Minibinder variants against a bacterial PIN domain-containing protein

The target was a bacterial PIN domain-containing protein.

Target sequence: MPSIFMDRVVIDANIFVPARMNARGAPRAVLRLALERQIVPVFGNALLREYEDVLSRDRLFASAPATRGDIDTLLDALLSVSEWRSIYYLWRPNLPDEGDNHLIELAVAANAEAIITANTKDFARADLVFEGLNVVTAGGYLETRSQS

Starting binder sequence: SPNPWDRAMDLAIAFSALVDEHPDNEPLRRSSDAFSAVFRESAKVTREELARIVTAYEADFERFKAAAAQ

The two are predicted to dock like this:
Amino acid sequence: MPSIFMDRVVIDANIFVPARMNARGAPRAVLRLALERQIVPVFGNALLREYEDVLSRDRLFASAPATRGDIDTLLDALLSVSEWRSIYYLWRPNLPDEGDNHLIELAVAANAEAIITANTKDFARADLVFEGLNVVTAGGYLETRSQS
Amino acid sequence: SPNPWDRAMDLAIAFSALVDEHPDNEPLRRSSDAFSAVFRESAKVTREELARIVTAYEADFERFKAAAAQ
């Protein structure tokens, strides 16, 4: 029953760009775990929108707008192994950057074990951090997982 | 030989970039869409099956890339 013990994780969009660009980095290794179905990423509307915004900012236009309905193939694959959560209640964690509140809300809704992000400092003063929820870098997550 | 999920991720990125460079190339777009559909279901196949699939689409990608360079 190995699948019964898979971590649920919230993967911040700031992990996705480095994962696309560096095959040898910790961010790529996290995506590999997800695609191999060893961890379960969790998505909601706000996080998906953030991913789409990050991808649109990386595109260059030569002669015409590149605004299209296309979704990145890697993002499609990641979504295909992910669980979805709908967030219906409104509350605000005490975070310095309000844009990160949705990550905590999603993690709580999914009972996620971790939020994996390049910017753990934005979560360091969160008064609403729940026992059992870790905010870690991709490298920190991989190290913690290997010790379990 | 590299992990086939890494190869698939690299190919997905490469196809997307090539399609963006050649928006009028319908056969290229169809090949990219076909790979995307297969990659979306990659968790349902074995490592060996994925490696075979990725190899085939890598060859297809290289043909489109070479044609676009002409």

All structures and effects on binding described here were computed, and none was measured.

Design 1 carried N3D+D6H. Binder Asn3, in the N-terminal loop, had hydrogen-bonded to target Glu36, and Asp6, in helix 1, had formed salt bridges with target Arg28 and Arg32. Set against the starting design, the variant was a weaker predicted binder and was dropped. It could not be placed reliably on the target. Charge offered a likely explanation for either mutation: Asp3 would face another acid, and His6 would withdraw a negative charge from two arginines.

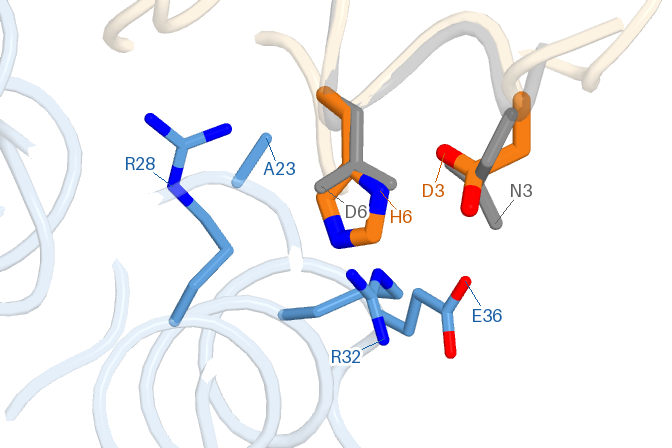
D6H and N3D laid onto the earlier pose near target Arg28, Arg32 and Glu36, with old side chains gray, new ones orange and target residues blue. These views use one predicted model apiece and draw its polar contacts as dashes; the text counts only contacts that most of the models share.

Design 2 carried R47S+F64L, both in helix 3. Binder Arg47 had only grazed target Glu36, and Phe64 had made no consistent contact with the target. The pair greatly strengthened predicted binding, and this became the working design. Neither new residue held a target contact. Elsewhere, binder Asn3 and Met9 gained packing against target Arg32 and Leu31, respectively, and binder Ser16 hydrogen-bonded to the backbone of target Thr67, while binder Ala43 stopped packing against target Arg37. The benefit may have been indirect, through the way the helices settled, and could not be assigned to one mutation.

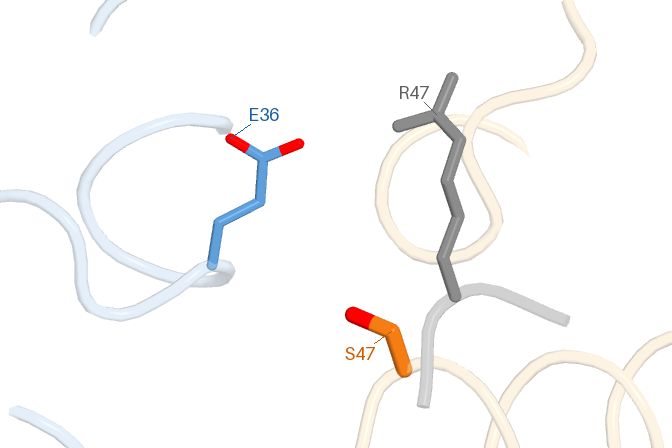
R47S beside target Glu36.

Design 3 carried W5Y+S42I. Binder Trp5, in helix 1, had rested against target Leu35 and Glu36, and Ser42, in the loop after helix 2, had brushed target Ala77 and Ser80. With these mutations the binder was expected to bind more tightly, and both joined the working design. Tyr5 kept the same partners and Ile42 packed against target Ala77, although binder Ser36 lost its hydrogen bond and packing with target Thr73. The added nonpolar contact plausibly helped, but the smaller ring may also have contributed.

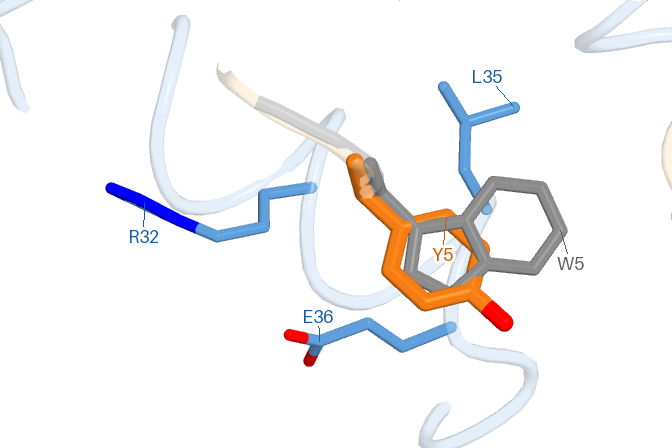
W5Y with target Arg32, Leu35 and Glu36.

Design 4 carried D6E+S36N. Binder Asp6 had paired with target Arg28 and Arg32, while Ser36, in helix 2, had scarcely reached target Thr73. With both installed, the binder was predicted to be about equivalent, and the working design stood. Glu6 kept the salt bridge and packing with Arg32 but lost the bridge to Arg28, and Asn36 leaned on Thr73. Keeping an acid may have sufficed, or a small loss and gain may have cancelled.

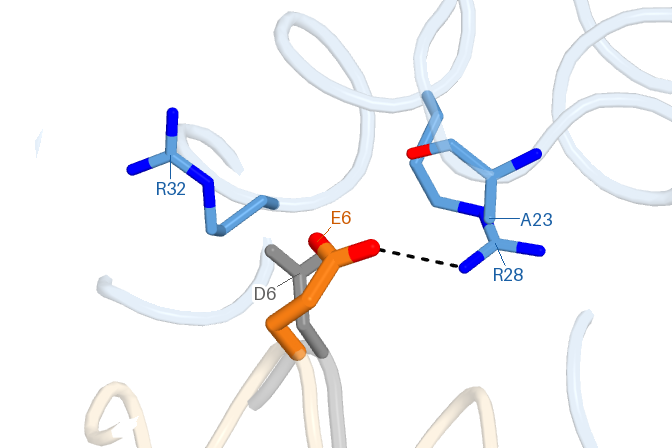
D6E with target Arg28 and Arg32.

Design 5 carried Y5K+A43S. Binder Tyr5 had lain against target Leu35 and Glu36. Ala43, in the binder loop, had made backbone hydrogen bonds to target Arg37 and Ser80 and packed against Ser80 and Val81. Placed in the working design, the pair seemed highly unfavorable to modelled binding and was discarded. No dependable bound arrangement emerged. Lysine probably replaced the broad face of a ring poorly, and serine added a polar group beside a nonpolar valine.

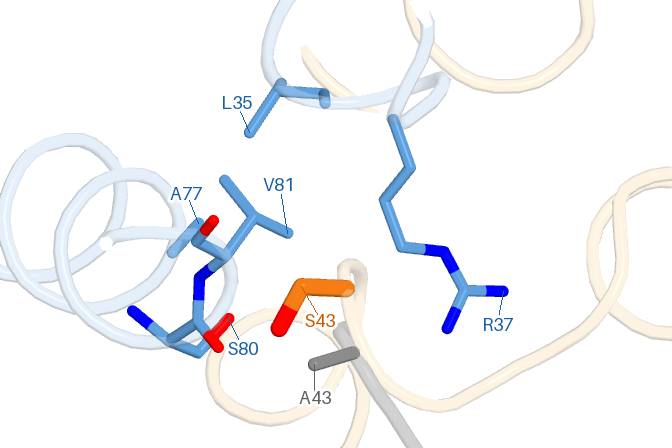
A43S laid onto the earlier pose among target Arg37, Ser80 and Val81.

Design 6 carried Y5W+D20R. Binder Tyr5 had contacted target Leu35 and Glu36, and Asp20, in helix 1, had hydrogen-bonded to the backbone of target Thr67. Compared with the working design, the variant was a much weaker predicted binder and was not kept. Trp5 retained the packing and added a hydrogen bond to the Leu35 backbone. Arg20 lay against Thr67 without a hydrogen bond, and binder Ala43 lost its backbone bond to target Ser80. Since tryptophan had been accommodated earlier, the charge reversal was the likelier cause, perhaps through repulsion from target Arg68, the salt-bridge partner of Asp20 in the starting design.

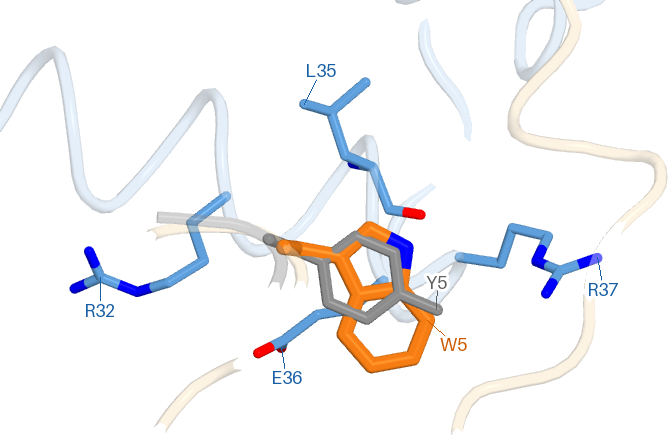
Y5W with target Leu35, Glu36 and Arg37.

Design 7 carried Y5R+R40M. Binder Tyr5 had covered target Leu35 and Glu36, and Arg40, in helix 2, had lain along target Thr73 and Asp76. The effect on computed binding was to weaken it sharply, and the working design was retained. The binder's position was too uncertain to assign contacts. Losing the aromatic ring, losing a positive charge near Asp76, or both could have been responsible.

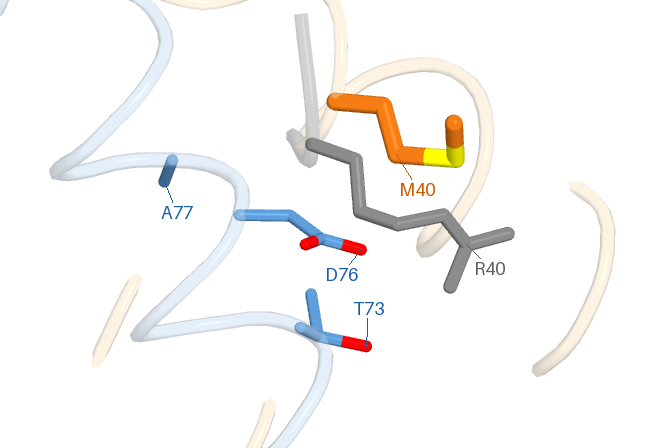
R40M laid onto the earlier pose near target Thr73, Asp76 and Ala77.

Design 8 carried A43V+T46I, both in the loop after helix 2. Binder Ala43 had engaged target Arg37, Ser80 and Val81, whereas Thr46 had only skimmed Arg37. With these mutations the binder was expected to bind far less tightly, and neither was kept. The complex was not predicted with confidence. Valine branches close to the backbone and might have disturbed the loop's hydrogen bonds, though loss of the Thr46 hydroxyl could also have altered the loop.

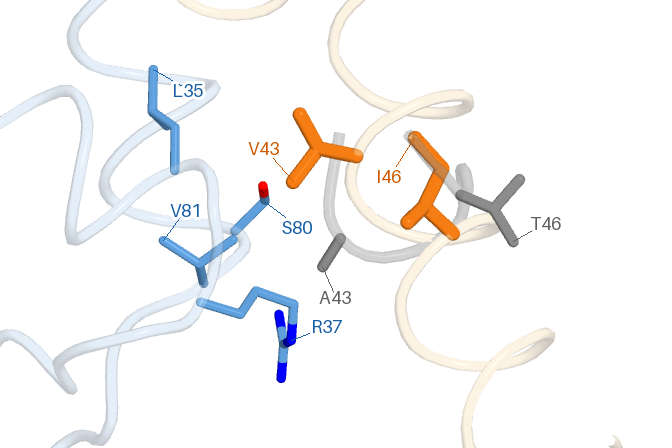
A43V and T46I with target Arg37, Ser80 and Val81.

Design 9 carried E41K+A43E. Binder Glu41, in the same loop, had made slight contact with target Ser80, and Ala43 had met target Arg37, Ser80 and Val81. With the pair installed, the prediction was for a roughly equivalent binder, so nothing was carried forward. Lys41 remained marginal. Glu43 hydrogen-bonded to and packed against Ser80 but gave up Arg37 and Val81, and binder Ser36 regained its hydrogen bond to target Thr73. The new polar contacts may have offset the losses, and a larger side chain at position 43 was evidently tolerable here.

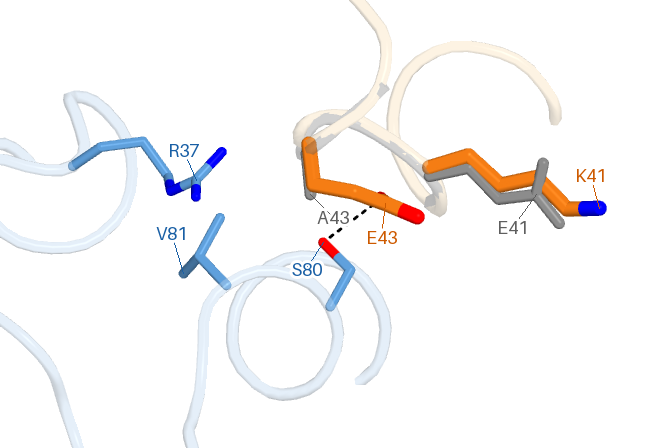
A43E and E41K with target Arg37, Ser80 and Val81.

Design 10 carried Y5R+E41A. Binder Tyr5 had packed against target Leu35 and Glu36, and Glu41 had hardly touched target Ser80. In the working design, these mutations appeared strongly unfavorable to predicted binding and were dropped. No reliable binding mode was found. Position 41 had just tolerated a charge reversal, so suspicion fell on Arg5, in line with the earlier designs that traded this ring for a flexible, positive side chain.

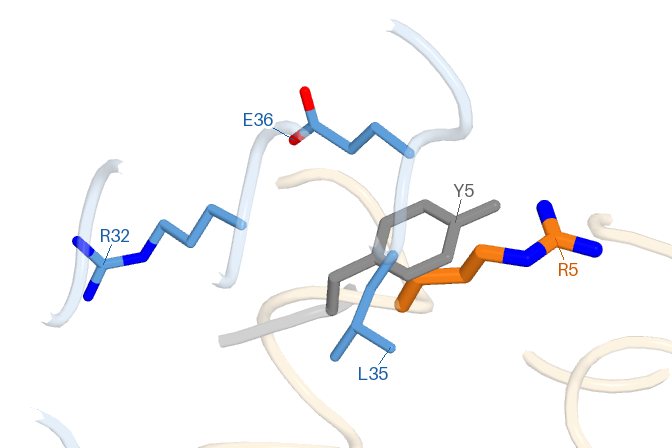
Y5R with target Arg32, Leu35 and Glu36.

Design 11 carried R40W+A43L. Binder Arg40 had rested on target Thr73 and Asp76, and Ala43 had sat against target Ser80 and Val81 while bonding to Arg37 and Ser80. Set against the working design, the variant was computed to be a far weaker binder and was discarded. Its placement on the target remained uncertain. Two bulky nonpolar groups may have fitted this partly polar surface poorly, as neither could replace the charge of Arg40 and leucine could not hydrogen-bond through its side chain as Glu43 had.

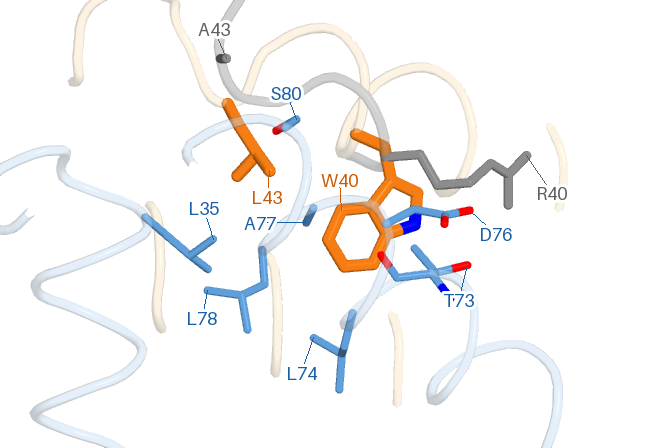
R40W and A43L laid onto the earlier pose near target Thr73, Asp76, Ala77 and Ser80.

Design 12 carried S16V+V45Y. Binder Ser16, in helix 1, had touched and hydrogen-bonded to target Asp70, and loop residue Val45 had bonded through its backbone to target Arg37. The mutations weakened modelled binding and were not kept. Val16 still touched Asp70 but had no hydroxyl to offer, and Tyr45 only brushed Arg37. The lost hydrogen bonds probably outweighed new packing between binder Ile42 and target Leu35.

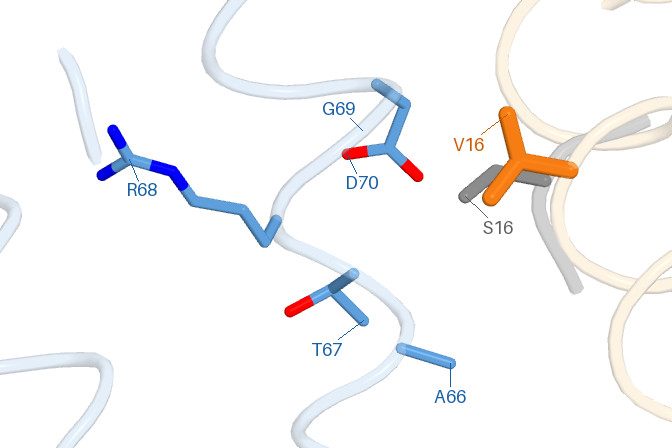
S16V with target Thr67, Gly69 and Asp70.

Design 13 carried Y5W+I42A. Binder Tyr5 had leaned on target Leu35 and Glu36, and Ile42 on target Ala77. With this pair the binder was expected to bind about as tightly, and the working design stood. Both new residues kept those partners, and Ala42 added a backbone hydrogen bond to target Ser80. Binder Ser36 recovered its bond and packing with target Thr73, and the backbones of binder Arg40 and target Ala77 became hydrogen-bonded. The smaller residue may have let this stretch settle closer, making up for its reduced nonpolar surface.

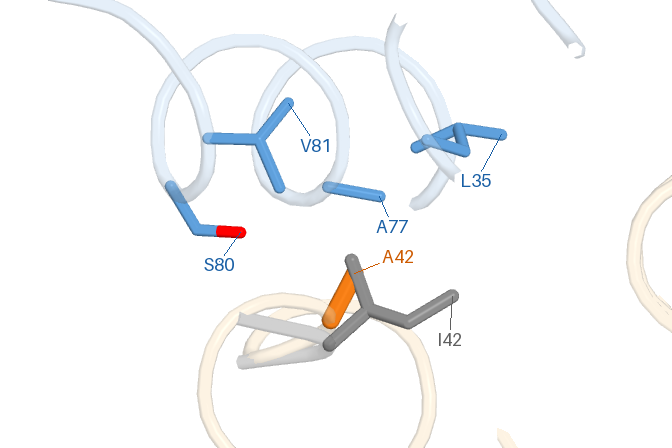
I42A with target Leu35, Ala77 and Ser80.

Design 14 carried N3Q+R40V. Binder Asn3 had packed against target Arg32 and hydrogen-bonded to target Glu36, and binder Arg40 had contacted target Thr73 and Asp76. With both installed, the binder was predicted to be inferior and was set aside. Gln3 only grazed its partners, while Val40 kept the packing without the charge. Binder Ala43 lost its backbone bond to target Ser80, although binder Ser36 bonded to Thr73 and binder Ile42 reached target Leu35. The longer amide may have fitted poorly, and the acidic Asp76 may have favored a positive neighbor.

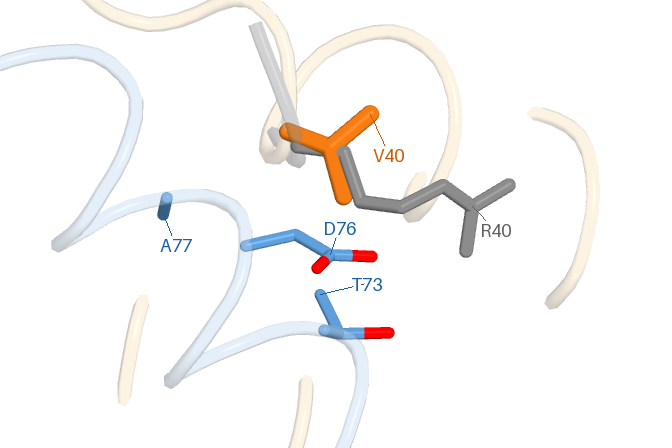
R40V with target Thr73, Asp76 and Ala77.

Design 15 carried M9Q+S16N. Binder Met9, in helix 1, had nestled among target Arg28, Leu31, Arg32, Leu35 and Leu74, and binder Ser16 had hydrogen-bonded to target Asp70. The pair seemed very unfavorable to computed binding, and the working design was unchanged. No trustworthy complex resulted. Burying a polar amide among leucines was the most plausible cost, though a contribution from Asn16 could not be excluded.

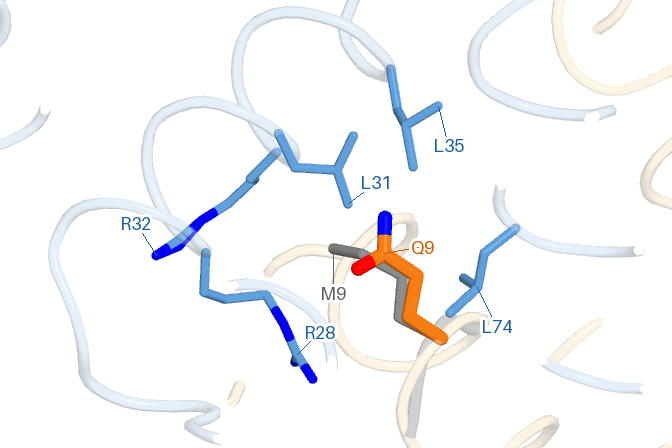
M9Q laid onto the earlier pose among target Arg28, Leu31, Arg32, Leu35 and Leu74.

Design 16 carried F39I+I42V. Binder Phe39, in helix 2, had spanned target Leu35, Thr73, Leu74 and Ala77, and binder Ile42 had also touched Ala77. Against the working design, the variant was an approximately equivalent predicted binder and was not adopted. Ile39 reached only Thr73, Val42 kept Ala77, and binder Ser36 gained packing against Thr73. The contacts did not explain why losing the ring cost so little.

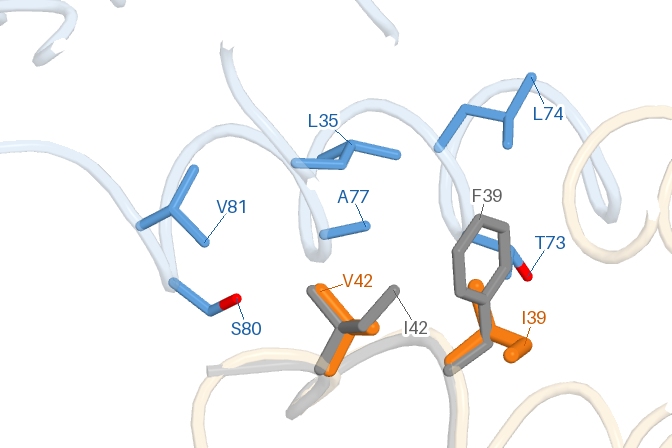
F39I and I42V with target Leu35, Thr73, Leu74 and Ala77.

The best overall was design 3, which carried R47S+F64L+W5Y+S42I and was predicted to bind far better than the start, with a confidently modelled interface.

Final binder sequence: SPNPYDRAMDLAIAFSALVDEHPDNEPLRRSSDAFSAVFREIAKVTSEELARIVTAYEADFERLKAAAAQ

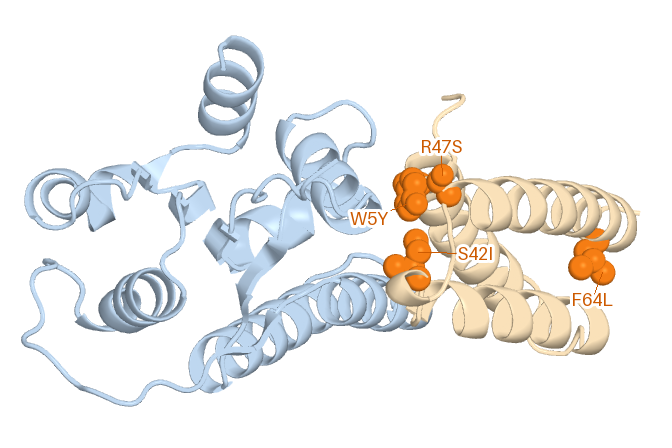
The whole final complex, with the target pale blue, the binder pale orange and the side chains that differ from the start as orange spheres.

Because mutations came in pairs, preferences at single positions remained inferences. The predictions favored nonpolar cover for target Leu31, Leu35, Leu74 and Ala77, supplied by binder Met9, a tyrosine or tryptophan at position 5, and nonpolar residues at 39 and 42, where smaller side chains were tolerated. Around this patch they favored matched polar partners: binder Asn3 for target Glu36, acids at binder positions 6 and 10 for target Arg28 and Arg32, binder Ser16 for target Asp70, binder Asp20 for the backbone of target Thr67, and binder Arg40 beside target Asp76. Binder Ala43 and Val45 secured the loop through backbone hydrogen bonds, with glutamate also tolerated at 43, and Ser47 with Leu64 was favored in helix 3 despite making no lasting target contact.

The predictions disfavored designs with a basic residue at binder position 5 or 20, a polar replacement for Met9, an uncharged residue at 6 or 40, or serine, valine or leucine at 43, as well as those that gave up the hydrogen bonds at 3, 16 and 45.